# Fitting a minibinder to an SDR family oxidoreductase

Let's begin with a leucine. It sits on a helix of our target, an SDR family oxidoreductase, a greasy side chain with an aspartate and a lysine for neighbours. Facing it is a helical minibinder of 83 residues.

Here is the target: MFNIKNKVVVITGGLGLLGNAFSMECARHGASVVIADLDDKKAKDTIERIKKETKNNNVLFQHCNITNKDDALALIDATLKKFGKIDALVNNAYPKNKNYGKKFEEVSFEDFCENINMHLGGYFLITKEVSKIMIKQNFGNVINLASIYGFSAPKFEIYEGTQMTMPVEYAAIKGAIINLTRYLAAYLGKYNIRVNSISPGGVFNDQPESFVRKYSKNVVLGGKMAATEDLTGILIFLLSDASKYMTGQNLVIDGGWTL

And here is our starting binder: GFVFDYERFEALATADPDSDNAEWAEQMAELVEQLVENYPERPFLQYILDDIREYPTDSEDYGEFREDVASYLRVALRTIAAD

Every structure and outcome we discuss is computed, with nothing measured at the bench. We compare each variant with the best design so far, the reference, and keep its mutations only if it does better. Residues belong to the binder unless I assign them to the target, as with our leucine, target Leu80.

## Ser71→Phe

Ser71, on helix 4, just grazes target Leu73. When Ser71→Phe is introduced, predicted binding weakens. No reliable pose emerges, so we can only suspect that the ring crowds the interface.

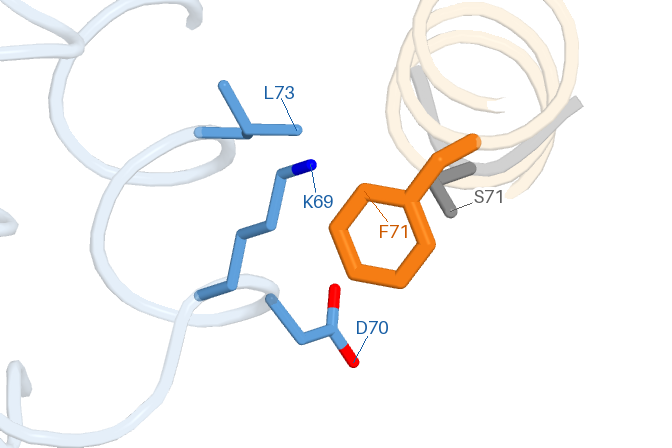
Ser71→Phe beside target Lys69, Asp70 and Leu73, with the old side chain gray, the new one orange and target residues blue. The close-ups each come from a single predicted structure, whose polar contacts are dashed; the text counts only contacts that most of the models share.

## Arg42→Glu

Arg42, in a loop, forms a salt bridge with target Asp77 and lies against target Lys81 despite their like charges. Against the target, this variant is predicted to perform far worse than the reference. Its placement is uncertain, but reversing the charge probably turns attraction to that aspartate into repulsion.

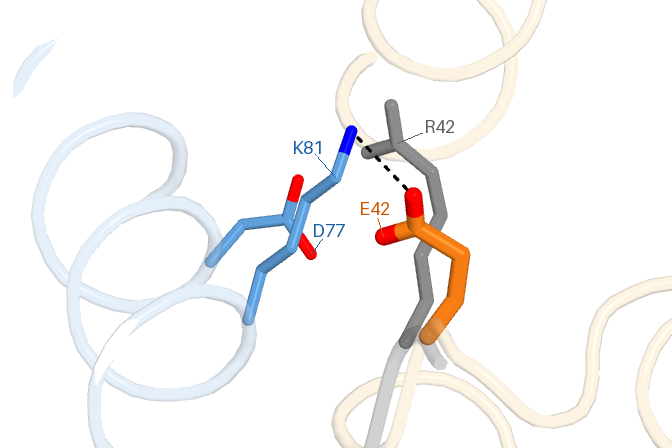
Arg42→Glu with target Asp77 and Lys81.

## Tyr72→Ala

Tyr72, on helix 4, rests on target Leu73 and hydrogen-bonds to target Lys132. In silico, the alanine variant's affinity improves, making it our new reference. Alanine merely brushes the leucine, so the contacts don't explain the gain. Perhaps removing bulk lets the helix settle more comfortably.

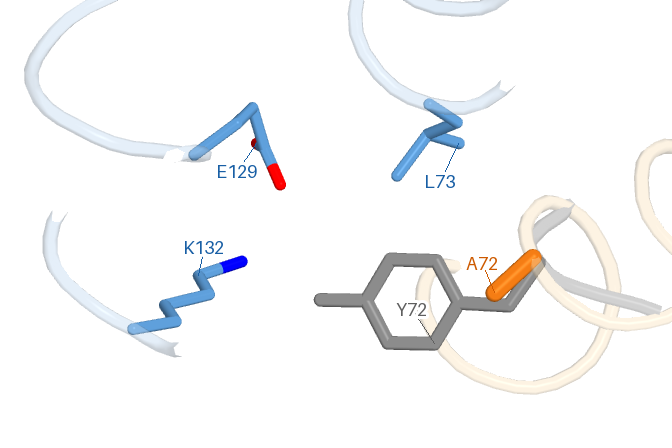
Tyr72→Ala with target Leu73, Glu129 and Lys132.

## Tyr47→Glu

On helix 3, Tyr47 lies across target Leu80, Ile133 and Lys136. We assess glutamate here, and the modelled binder underperforms the reference by a wide margin. It adopts a different pose, with Glu47 touching and hydrogen-bonding to target Tyr191. A carboxylate presumably suits the original hydrophobic patch poorly.

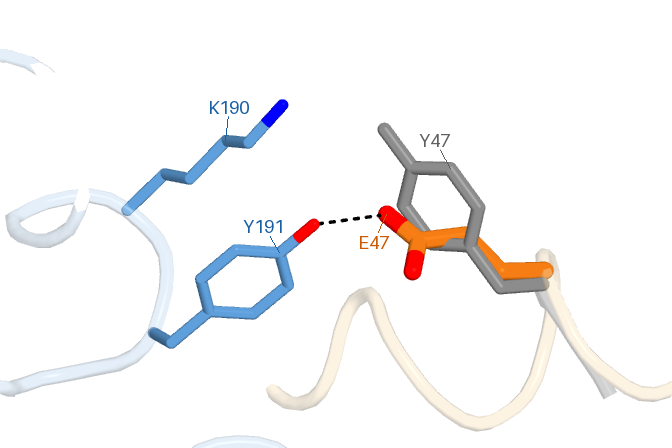
Tyr47→Glu with target Lys190 and Tyr191, the old binder laid onto the new pose.

## Phe44→Gln and Asp50→Glu

Both sit on helix 3. Phe44 nestles among target Leu73, Ile76, Asp77 and Leu80, while Asp50 hardly reaches target Lys136. In this variant, predicted recognition of the target is much poorer than in the reference. There is no trustworthy pose. I suspect the lost aromatic ring, though we cannot separate the two mutations.

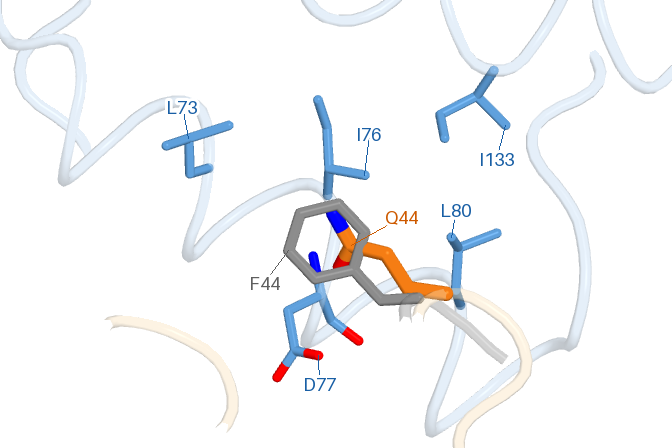
Phe44→Gln with target Leu73, Ile76, Asp77, Leu80 and Ile133.

## Glu41→Asp and Val75→Arg

Loop residue Glu41 skims target Lys81, and Val75, on helix 4, sits against target Asp70, Leu73 and Ala74. When both mutations enter the reference, computed binding weakens sharply. The binder cannot be placed with confidence. A long, charged arginine may not fit the valine's space, although the loop mutation could contribute.

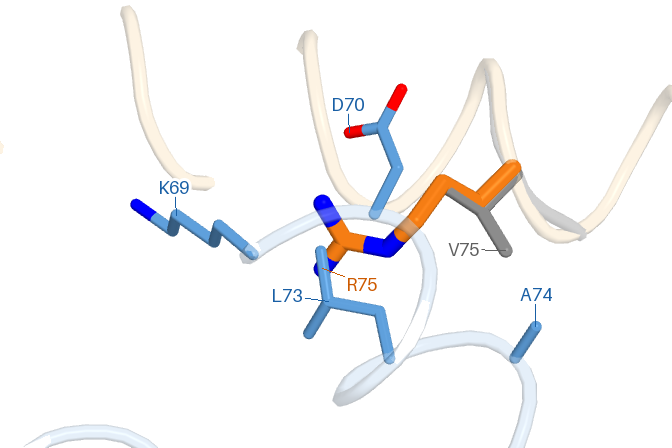
Val75→Arg with target Lys69, Asp70, Leu73 and Ala74, the variant laid onto the earlier design's pose.

## Ala76→Val

Next door on helix 4, Ala76 makes only glancing contact with target Asp77. The valine variant is predicted to perform better than the reference, so we carry it forward alongside Tyr72→Ala. Valine now presses against the aspartate, its two extra carbons plausibly filling a small gap.

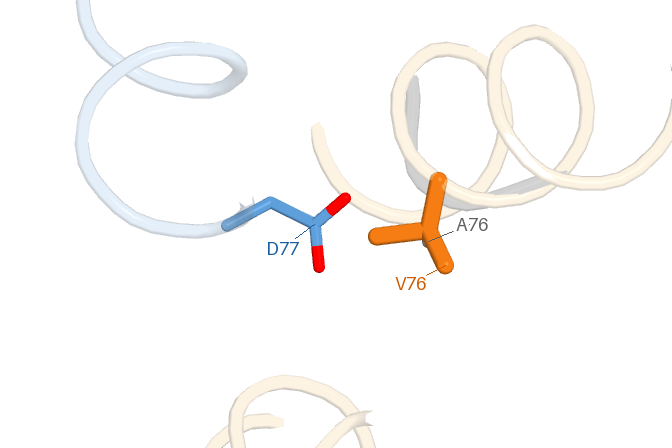
Ala76→Val with target Asp77.

## Phe44→Tyr and Ala72→Leu

In our current reference, Phe44 contacts target Leu73, Ile76, Asp77, Leu80 and Ile133, and Ala72 also leans on target Leu73. In silico, this variant's affinity declines. Tyr44 loses target Leu73 but keeps the rest, while Leu72 still meets it. The cost could come from burying a hydroxyl, restoring bulk at position 72, or both.

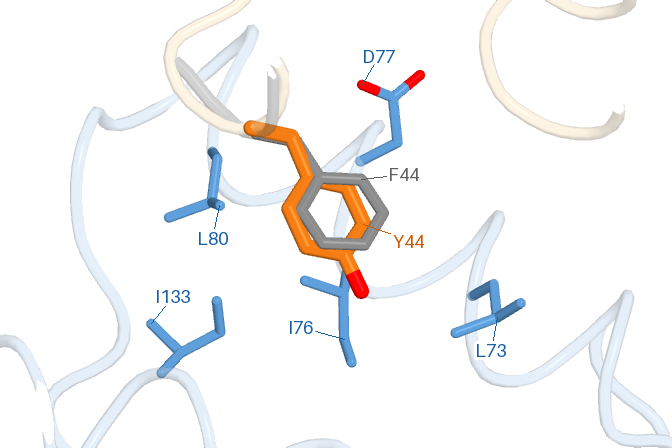
Phe44→Tyr with target Leu73, Ile76, Asp77, Leu80 and Ile133.

## Pro43→Val and Tyr47→Gln

These helix 3 residues share target Leu80, and Tyr47 also covers target Ile133 and Lys136. We assess the pair, and the binder is predicted to underperform the reference. Val43 keeps its contact and Glu41 now rests against target Lys81, but Gln47 retains only target Lys136. Uncovering the hydrophobic patch seems a likely cause, though losing proline may matter too.

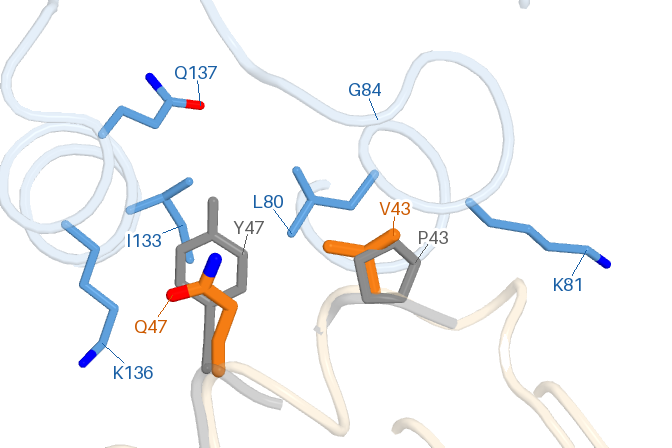
Tyr47→Gln and Pro43→Val with target Leu80, Lys81, Gly84, Ile133, Lys136 and Gln137.

## Ser71→Phe and Asp83→Trp

Ser71 lightly touches target Leu73, and Asp83, at the binder's tail, pairs with target Lys81. In this variant, modelled recognition is far poorer than in the reference. Phe71 meets target Lys69, Asp70 and Leu73, but Trp83 finds no lasting partner. Meanwhile, Ala72 leaves target Leu73, and Thr79 loses its hydrogen bond to target Asp77. The phenyl ring may wedge helix 4 away, compounding the lost salt bridge.

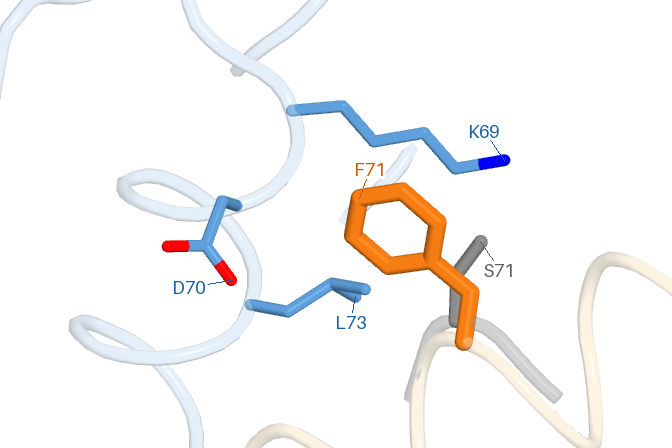
Ser71→Phe with target Lys69, Asp70 and Leu73.

## Glu54→Asp

Glu54, on helix 3, forms a salt bridge with target Lys136. When we shorten it to aspartate, predicted binding is essentially unchanged. The bridge survives, presumably because the flexible lysine accommodates either length.

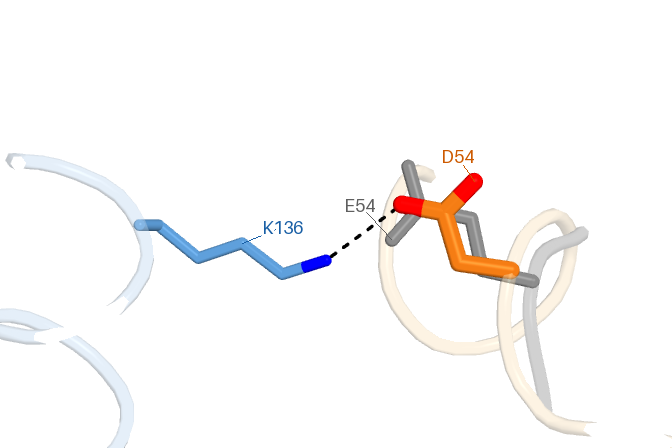
Glu54→Asp with target Lys136.

## Asp50→Ala

One turn back, Asp50 scarcely contacts the same lysine. Against the target, the alanine variant is predicted to perform on par with the reference. Its contact is equally faint, suggesting that this charge contributes little.

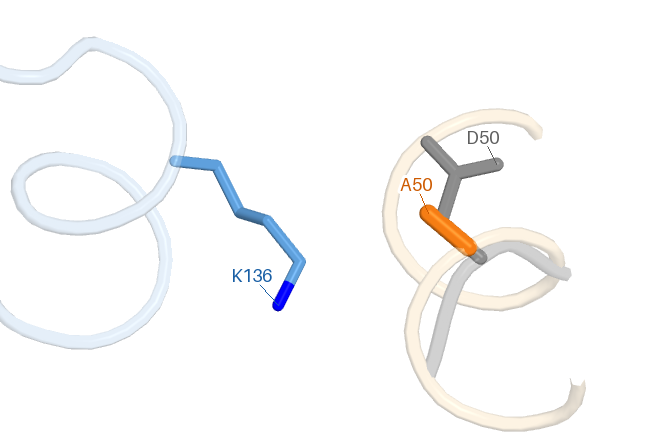
Asp50→Ala with target Lys136.

## Phe44→Val and Asp68→Gln

Phe44 spans the patch around target Ile76 and Leu80, while Asp68, on helix 4, forms a salt bridge with target Lys69. In silico, this variant's affinity falls steeply. Val44 reaches only target Asp77, and Gln68 just brushes the lysine. Hydrophobic coverage and a charge pair vanish together, and either loss could be responsible.

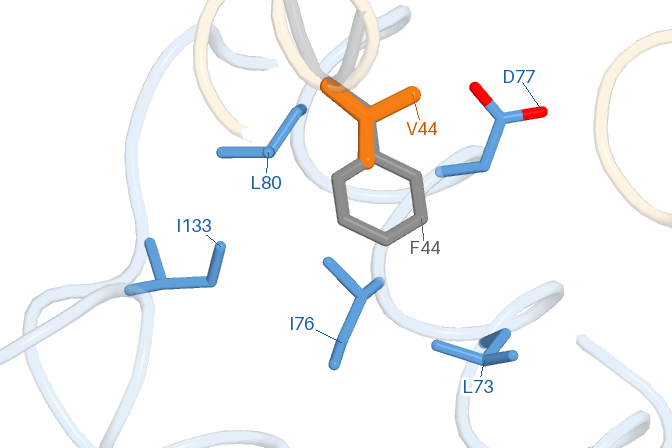
Phe44→Val with target Leu73, Ile76, Asp77, Leu80 and Ile133.

## Leu73→Val and Thr79→Ala

Both are on helix 4. The binder's own Leu73 has no persistent target contact, and Thr79 hydrogen-bonds to target Asp77. We assess the two together, and the modelled binder outperforms the reference, so both stay. Val73 remains off the interface, Ala79 only grazes the aspartate, and Ala72 loses its packing against target Leu73. These contacts don't explain the gain, and neither mutation can claim it alone.

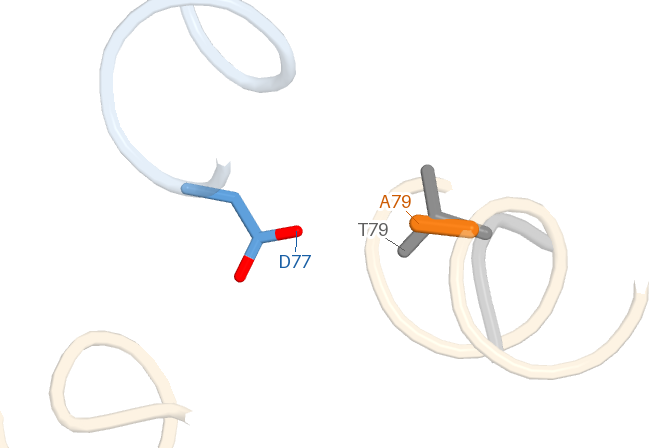
Thr79→Ala with target Asp77.

## Gln34→Asp and Glu54→Asp

Gln34, on helix 2, has no regular partner on the target, whereas Glu54 pairs with target Lys136. In this variant, predicted recognition is about equal to that of the reference. Asp34 gains no contact and Asp54 keeps the bridge, so the target probably sees much the same surface.

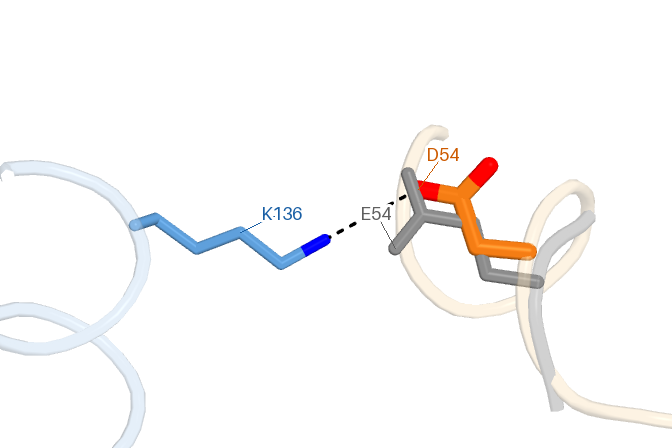
Glu54→Asp beside target Lys136.

## Tyr6→Lys

Over on helix 1, Tyr6 makes no sustained contact with the target. When lysine replaces it, computed binding stays much the same. Lysine makes none either, apparently lying too far away to matter.

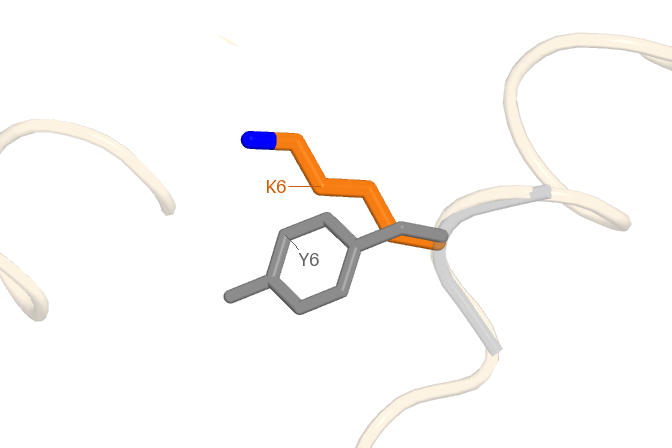
Tyr6→Lys, with no target residue close enough to draw.

## Glu54→Gln

Now we remove the charge with which Glu54 engages target Lys136. The glutamine variant is predicted to perform on par with the reference. The salt bridge gives way to a faint touch, suggesting that it is worth little, as is common for ion pairs exposed to water.

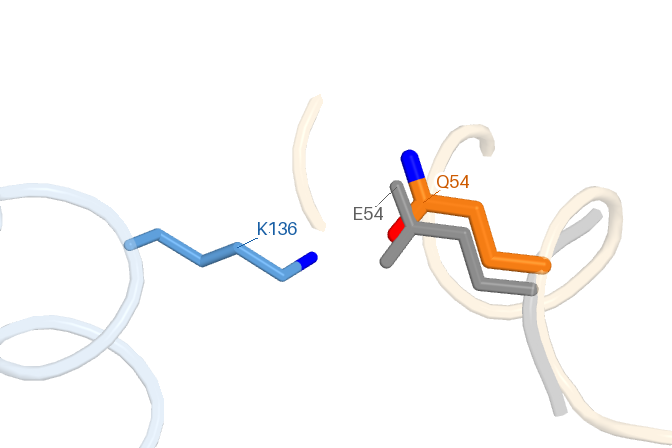
Glu54→Gln with target Lys136.

## The design with Tyr72→Ala, Leu73→Val, Ala76→Val and Thr79→Ala

These four mutations, all on helix 4, give our best design. It ranks far above the start in the predictions, with a confidently modelled interface.

Its sequence is: GFVFDYERFEALATADPDSDNAEWAEQMAELVEQLVENYPERPFLQYILDDIREYPTDSEDYGEFREDVASAVRVVLRAIAAD

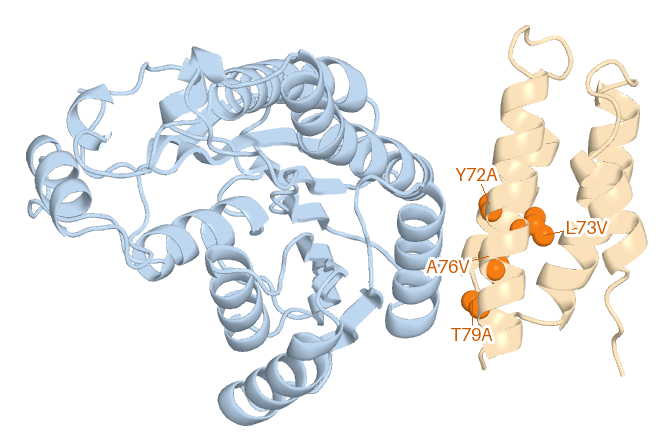
The whole final complex, with the target pale blue, the binder pale orange and side chains that differ from the start as orange spheres.

So what does this target want? The predictions favor aromatic cover for the patch around target Leu80 and Ile133, supplied by Phe44 and Tyr47 with Pro43 alongside. On helix 4 they favor compact side chains: serine at 71, alanine at 72, valines at 75 and 76, and Val73 with Ala79 as a pair.

Around that core, they favor complementary charges, most clearly Arg42 opposite target Asp77. Asp68, Arg78 and Asp83 pair with target Lys69, Asp70 and Lys81 respectively, though none is tested alone. Positions 6, 34, 50 and 54 tolerate the substitutions we have seen.

The predictions advise against an acid at 42 or 47 and a large ring at 71 or 72. With less certainty, because those mutations come in pairs, they also advise against replacing Phe44 or putting a long, charged side chain at 75.